# Substitutions in a nanobody against a Fodinibius FAS1 domain protein

The nanobody covers a compact patch of strand, loop and short helix on its target, a FAS1 domain-containing protein from Fodinibius. The patch offers two methionines and other nonpolar side chains, interspersed with hydroxyls, backbone groups and an arginine. All structures and binding outcomes here are computed predictions, with no experimental measurement behind them.

Target sequence: MKYFQKIFRFALTLSLLIAFSDVHAQSILEKLKSNSQTSQFAQALENTGVDNRINQAGPFTVFAPTNAAFDKLSVGQKSDSNLLLNHILTGMATERSLRAMSDITCLSGKTISVQNKNSTNLTIESNRISVSNIKTSNGVIHIIDGVIK

Starting nanobody: QVQLVESGGGLVQTGGSLRLSCAASGRTSSLAAMGWFRQAPGKEREFVSSIYLSDGTTFYANSVKGRFTISRDNAKNTVYLQMNSLKAEDTAVYYCAAARSPGGFLPDELNYNYWGQGTQVTVSS

Modelled complex:
């Protein structure tokens, strides 16, 4: 049966793709692009060339705005490289280590505050972390509900 | 390749002081930063303090700011933690750690490559 062989080959191909993807962990940029909540921020990183700052071995930490938060920015803000660089740290900064600090310094040189360190509502420069500790091949992502300006 | 040995722990009264030392040996020229973490019984290990070896920039956990001072002696490959105004909550095993990467977020233990065996600090009331 020709359609039976087609289904078998498709299933075998899908299994191989899953196996290969398990061997190659995704980078920060790849994860941001594939996540439906952070795709606008990822596009802005590519459009400005800021993505070149995180296309390295790292590790890096990225505070990624949701699309809902990013949509509120003006066109000029979405293309502002310094604003985008406010969202990037060098090194691994997990949620737990962020809670130990009162402030941190971004790749832009901006010092941003860490608030609500003893609650479920950890905030970075008044932006709530909604999803923390997304592991990648070259760092960690935290999704935030606003933009670090 | 790098070995870290802590010393200076002990028993001290609340309000007292201790000075911890951590001596690094081996391939120490590869190190960019050193620091201290601590673990109390039944708790997760937590950041205390760290220092960049190149320029002496320091970092402190909020719980120890103003009471603890980290310093370095690069000629001896040693860092020190001066602990003043000690509280019962400072009771823990203190671990020295060292990092090869210069650009890391030093409060996060995931950025450290080498760890000491630890030294006990006990603060009695």
């Amino acid at each position: 049966m020709k359609y039976f062989q087609k289904i078998f080959r498709f299933a075998l191909t899908l299994s191989l793709l899953i196996a290969f993807s398990d061997v190659h962990a995704q980078s920060i940029l790849e994860k941001l692009k594939s996540n439906s909540q952070t795709s606008q921020f990822a596009q802005a990183l590519e459009n400005t060339g800021v993505d070149n700052r995180i296309n390295q071995a790292g590790p890096f930490t990225v505070f990624a705005p949701t699309n809902a938060a990013f949509d509120k920015l003006s066109v000029g803000q979405k293309s502002d490289s310094n604003l985008l660089l406010n969202h990037i740290l060098t090194g691994m900064a997990t949620e737990r280590s962020l809670r130990a600090m009162s402030d941190i310094t971004c790749l832009s040189g901006k010092t941003i505050s860490v608030q609500n360190k003893n609650s479920t509502n950890l905030t970075i420069e008044s932006n709530r972390i909604s999803v923390s500790n997304i592991k990648t091949s070259n760092g960690v992502i935290h999704i935030i509900d606003g933009v670090i300006k | 390749q790098v070995q870290l040995v802590e010393s200076g722990g002990g028993l001290v009264q609340t309000g007292g002081s201790l000075r911890l030392s951590c001596a690094a040996s081996g391939r120490t020229s590869s190190l960019a930063a050193m620091g201290w973490f601590r673990q109390a019984p039944g708790k997760e290990r937590e950041f205390v303090s760290s220092i960049y070896l190149s320029d002496g920039t320091t970092f402190y956990a909020n719980s120890v700011k103003g009471r603890f001072t980290i310093s370095r002696d690069n000629a001896k490959n040693t860092v020190y933690l001066q602990m003043n105004s000690l509280k019962a909550e400072d009771t823990a095993v203190y671990y020295c750690a060292a990092a090869r990467s210069p650009g890391g977020f030093l409060p996060d233990e995931l950025n450290y490559n080498y760890w000491g065996q630890g030294t006990q600090v006990t603060v009695s009331s």

The binder's CDR3 loop makes most of the contacts. With each chain numbered sequentially, binder Phe105 lies among target Met92, Ala93, Ser97, Leu98 and Ile104, while binder Asp108 hydrogen-bonds to target Thr94 and Ser97. Binder Leu110 and Asn111 rest against target Met92, and binder Pro107 against target Met101. From the nanobody's framework, Glu44 and Arg45 engage target Arg96, Phe47 meets target Met101, and Asn62 bonds to target Ala100 and Ser102.

Each mutant is built on and compared with the reference, meaning the best design so far. All substitutions are in the binder.

Mutant 1. Phe105→Val, Asp108→Ser and Asn111→His alter the aromatic contact, the partner of target Thr94 and Ser97, and a residue bonded to the backbone of target Met92. The model expects binding to fall sharply. It finds no reliable placement for the binder, so new contacts cannot be read. Lost packing and hydrogen bonds are plausible causes, but no single substitution can be blamed.

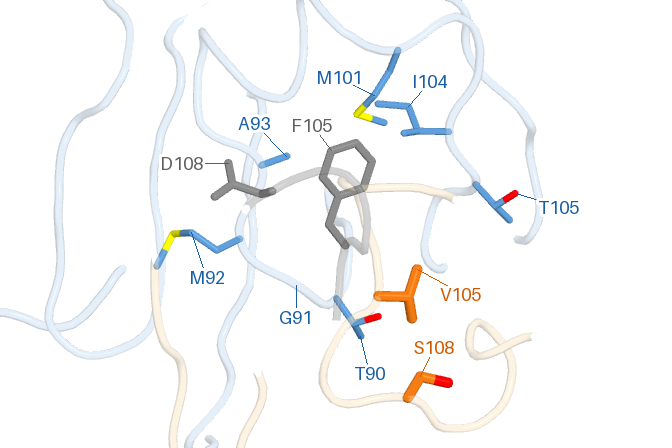
Phe105→Val and Asp108→Ser near target Met92, Ala93 and Ile104, with old side chains gray, new ones orange and target residues blue. These views use one predicted model apiece and draw its polar contacts as dashes; the text follows the consensus of the predictions, so the two can differ.

Mutant 2. Asp108→Val replaces the carboxylate that bonds to target Thr94 and Ser97. Scoring against the target places it far below the reference in predicted binding, and its pose is uncertain. Valine's side chain cannot accept hydrogen bonds, so it probably leaves these target groups without a partner.

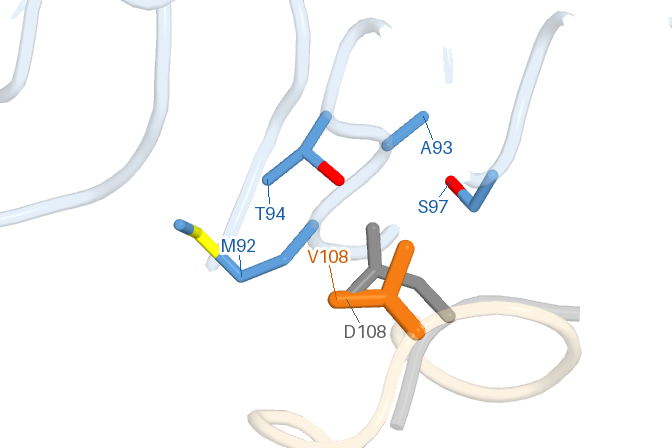
Asp108→Val, overlaid on the reference pose beside target Thr94 and Ser97.

Mutant 3. Gly104→Arg, Phe105→Met and Pro107→Met change a glycine grazing target Thr90 and Gly91, the aromatic contact, and the proline against target Met101. Together they greatly decrease predicted affinity. No dependable complex emerges. Crowding at the glycine, loss of the ring or a more flexible loop could each contribute.

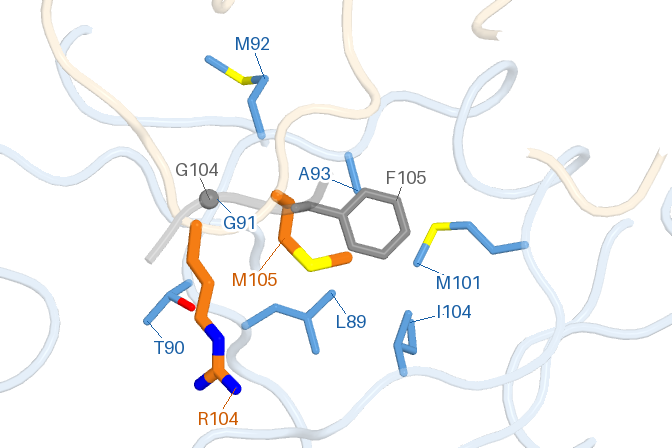
Gly104→Arg and Phe105→Met near target Thr90, Gly91 and Met92.

Mutant 4. Gly103→Pro, Phe105→Tyr and Asn113→Asp change a glycine whose backbone bonds to target Thr90, the aromatic contact, and a residue with no lasting target contact. In modelled binding, they make the nanobody far superior to the reference, and all three are carried forward. Tyr105 keeps most of the ring's packing and adds a hydrogen bond to the backbone of target Ser97, while Pro103 and Asp113 make no steady contact. The added hydroxyl is an attractive explanation, although its effect is not isolated.

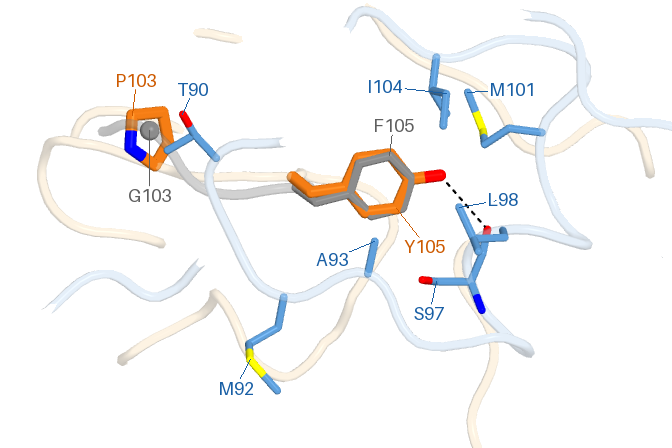
Gly103→Pro and Phe105→Tyr with target Thr90, Met92, Ser97 and Ile104.

Mutant 5. Ser101→Arg lengthens a CDR3 residue that has no consistent contact with the target. With it in place, predicted binding rises, and this mutant becomes the reference. The arginine finds no steady partner either. Elsewhere, binder Tyr105 gains a hydrogen bond to target Ser97, and binder Asp108 loses its packing against target Ala93. These shifts do not clearly explain the gain.

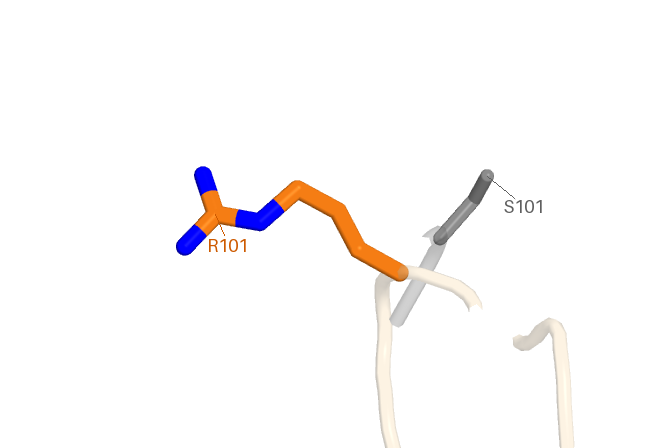
Ser101→Arg, with no target residue near enough to draw.

Mutant 6. Gly104→Glu puts an acidic side chain where the binder just brushes target Thr90. This mutant is predicted to bind far less strongly. Its placement is unresolved, but the loop may pass too close to the target strand to accommodate a long side chain.

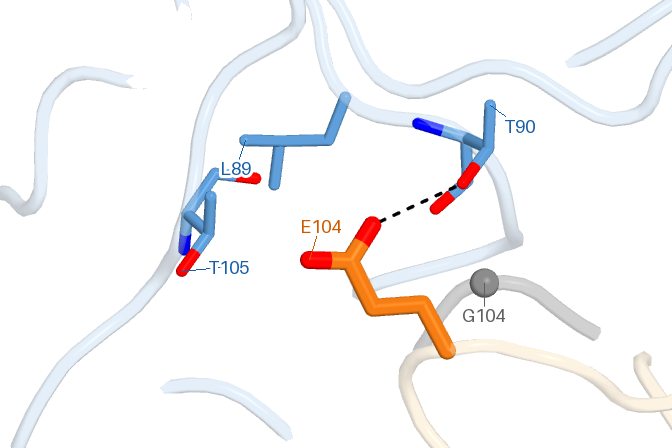
Gly104→Glu near target Leu89, Thr90 and Thr105.

Mutant 7. Leu110→Asn swaps the nonpolar side chain lying against target Met92 for an amide. The model expects binding to drop steeply and offers no trustworthy pose. Asparagine is shorter and costly to remove from water, so it is probably a poor cover for methionine.

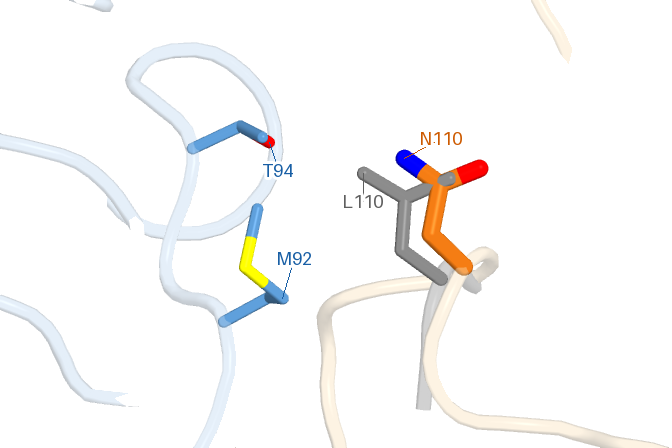
Leu110→Asn, overlaid on the reference pose beside target Met92 and Thr94.

Mutant 8. Pro103→Ile replaces a residue that now lightly touches target Thr90 and Gly91. Computed binding places it above the reference, and it is carried forward. Isoleucine touches the same residues just as lightly, but its neighbours gain contacts: the backbones of binder Gly104 and Tyr105 bond to target Thr90, and the tyrosine packs against target Leu89. Removing proline's constraint may let the loop align with the target strand.

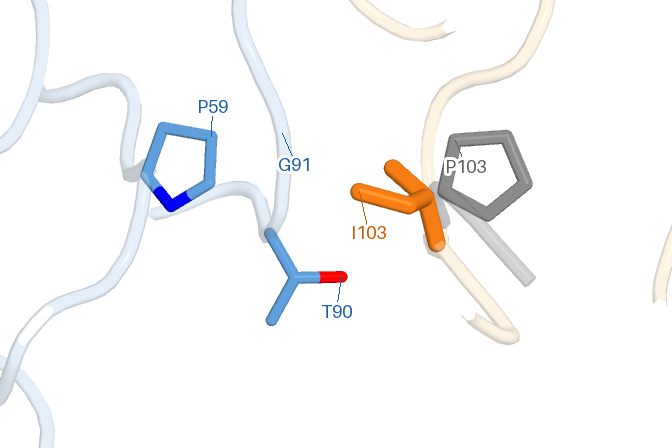
Pro103→Ile near target Pro59, Thr90 and Gly91.

Mutant 9. Leu110→Arg brings a long, charged side chain to the contact with target Met92. The change greatly decreases predicted affinity, and no convincing arrangement is found. Since asparagine and arginine differ in size yet fare alike, leucine's nonpolar surface is probably what matters.

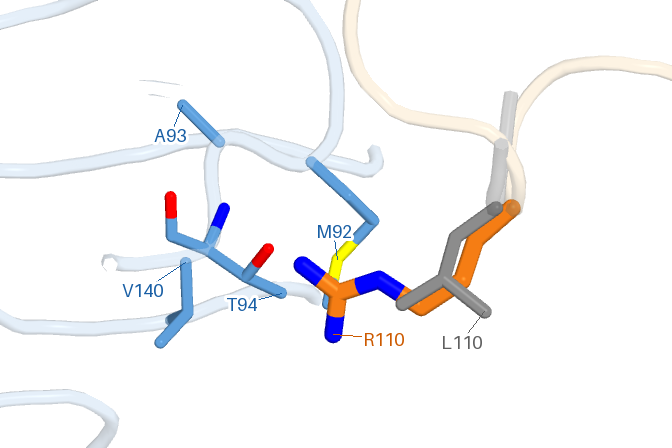
Leu110→Arg, overlaid on the reference pose near target Met92, Thr94 and Val140.

Mutant 10. Asp108→Trp puts a large ring in place of the acid that touches target Met92 and bonds to target Thr94 and Ser97. In expected binding, it leaves the nanobody far inferior to the reference. The new contacts are unknown. Like valine, tryptophan presumably cannot replace the carboxylate's hydrogen bonds, and its bulk may add a clash.

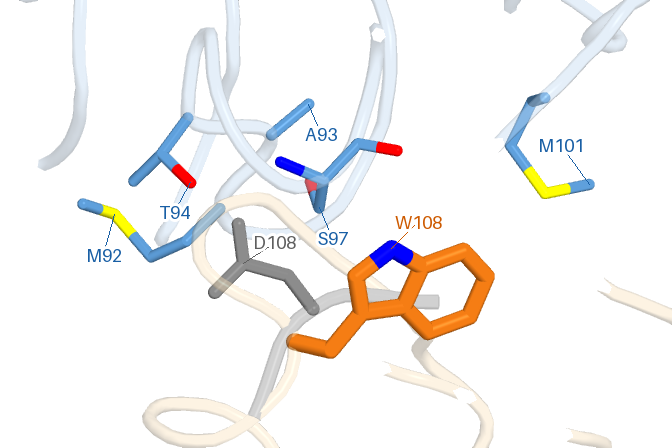
Asp108→Trp, overlaid on the reference pose beside target Met92, Thr94 and Ser97.

Mutant 11. Gly104→Ser adds a small polar side chain where the binder's backbone bonds to target Thr90. With it in place, predicted binding stays about level, so the reference keeps glycine. Serine forms further hydrogen bonds with target Thr90 and binder Ile103 settles against that residue, while binder Asn62 loses packing against target Ser102. Extra hydrogen bonds need not bring a net gain, perhaps because they replace bonds to water.

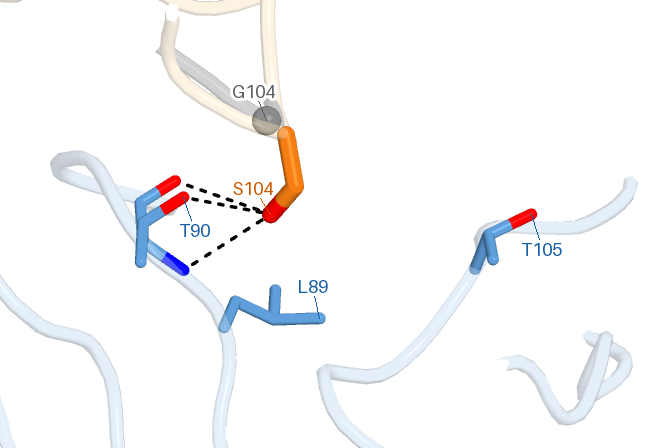
Gly104→Ser near target Leu89, Thr90 and Thr105.

Mutant 12. Arg101→Pro, Gly104→Phe and Tyr105→Asp replace an arginine that now bonds to the backbone of target Gly58, the glycine at target Thr90, and the central ring. The mutant is expected to bind much less strongly. No clear pose results. Putting a charge among nonpolar target residues is probably costly, though the other two substitutions may also hurt.

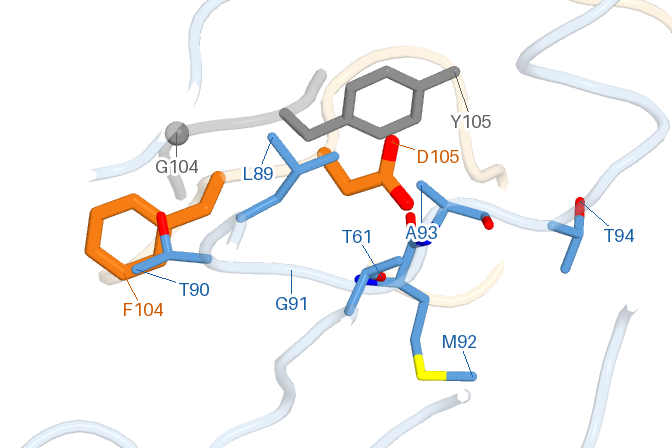
Gly104→Phe and Tyr105→Asp, overlaid on the reference pose near target Leu89, Thr90 and Met92.

Mutant 13. Gly104→Lys places a long, basic side chain on the backbone that bonds to target Thr90. The model expects a large fall in binding and cannot position the binder reliably. With glutamate also disfavored and serine tolerated, limited room is a likelier explanation than the sign of the charge.

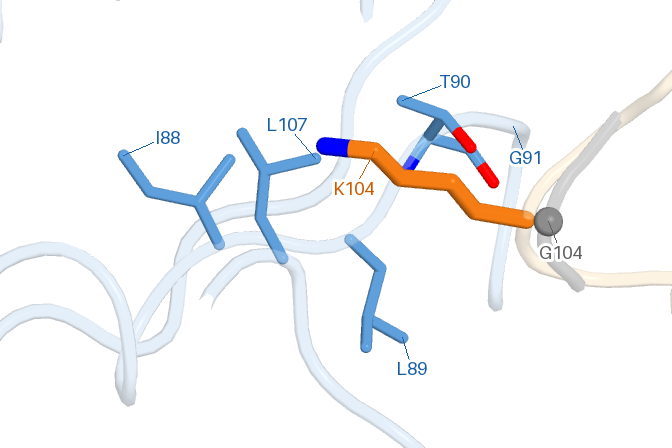
Gly104→Lys, overlaid on the reference pose near target Ile88, Thr90 and Leu107.

Mutant 14. Tyr105→Glu, Asp108→His and Asn111→Tyr change three residues that both touch target Met92 and hydrogen-bond to the target. Scoring puts their predicted binding far below that of the reference. The geometry is uncertain, but losing both the ring and the carboxylate at position 108 probably dismantles the core of the interface.

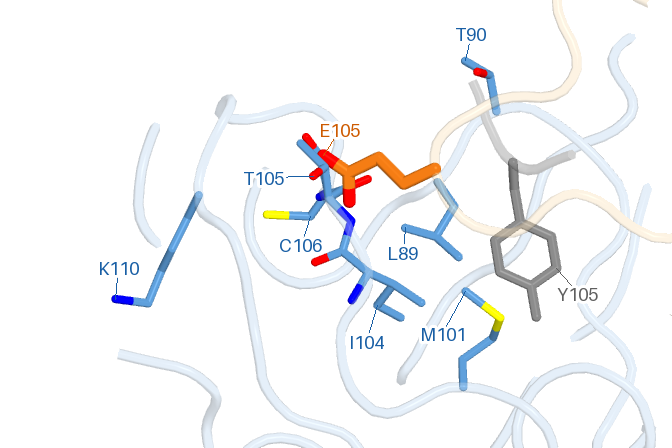
Tyr105→Glu, overlaid on the reference pose near target Leu89, Met101 and Ile104.

Mutant 15. Arg101→Thr, Tyr105→Leu and Glu109→Asp alter the partner of target Gly58, the central ring, and an acid that now forms a salt bridge with target Arg96. Together they sharply decrease modelled affinity, leaving no credible pose. Leucine is nonpolar but lacks tyrosine's flat face and hydroxyl, and the other shortened side chains may no longer reach their partners.

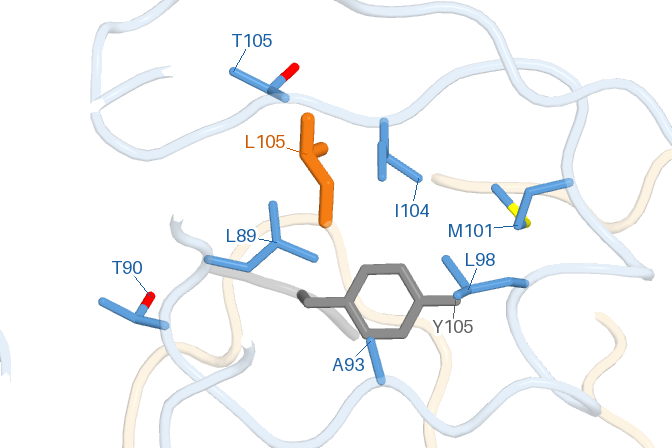
Tyr105→Leu, overlaid on the reference pose among target Leu89, Leu98 and Ile104.

Mutant 16. Arg101→His, Asp108→Thr and Asn111→Met replace side chains that bond to the target backbone at Gly58, Thr94 and Met92, respectively. They are predicted to make a binder much inferior to the reference. Its contacts cannot be assigned. The result fits a need for aspartate at binder position 108, although the three effects cannot be separated.

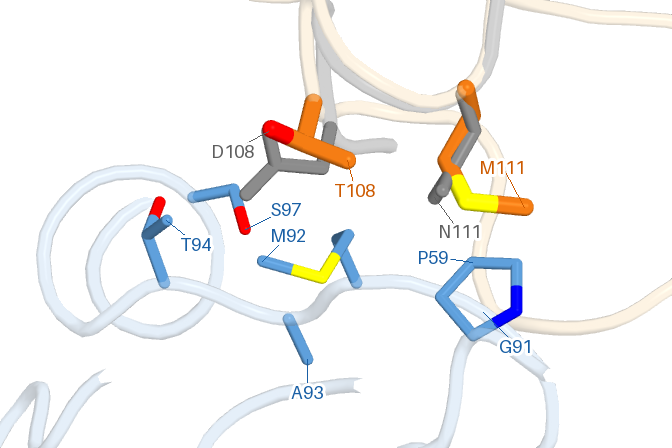
Asp108→Thr and Asn111→Met, overlaid on the reference pose near target Met92, Thr94 and Ser97.

Mutant 17. Leu53→Trp enlarges a CDR2 residue with no persistent target contact. With it in place, computed binding stays about level, and the reference is unchanged. Tryptophan makes no stable contact either, presumably because this position lies outside the interface.

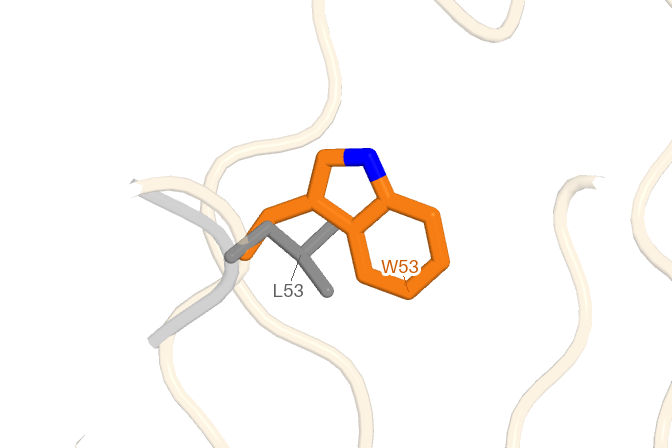
Leu53→Trp, with no target residue near enough to draw.

The best design is mutant 8, which is predicted to bind far better than the starting nanobody and has a confidently modelled interface. Relative to the start, it carries Ser101→Arg, Gly103→Ile, Phe105→Tyr and Asn113→Asp.

Final nanobody: QVQLVESGGGLVQTGGSLRLSCAASGRTSSLAAMGWFRQAPGKEREFVSSIYLSDGTTFYANSVKGRFTISRDNAKNTVYLQMNSLKAEDTAVYYCAAARRPIGYLPDELNYDYWGQGTQVTVSS

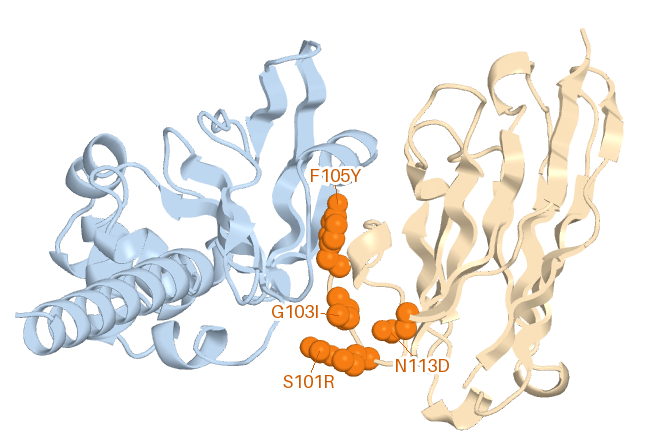
The final complex, with the target pale blue, the binder pale orange and the side chains that differ from the start as orange spheres.

For this target, the predictions favor an interface built on binder positions 105, 108 and 110. Position 105 appears to suit tyrosine, which packs among target Leu89, Met92, Leu98 and Ile104 while bonding to target Ser97, although it is never varied alone. Position 108 favors aspartate, to accept hydrogen bonds from target Thr94 and Ser97, and position 110 favors nonpolar leucine against target Met92. Along the target strand at Thr90, the binder does best with glycine or serine at 104 and with isoleucine rather than proline at 103.

The favored binder also has Arg101, and it retains Pro107, Glu109, Asn111 and the framework contacts around target Arg96 and Met101, whose separate contributions are untested. The predictions argue against long side chains at 104, polar or charged ones at 110, and giving up either the ring at 105 or the carboxylate at 108.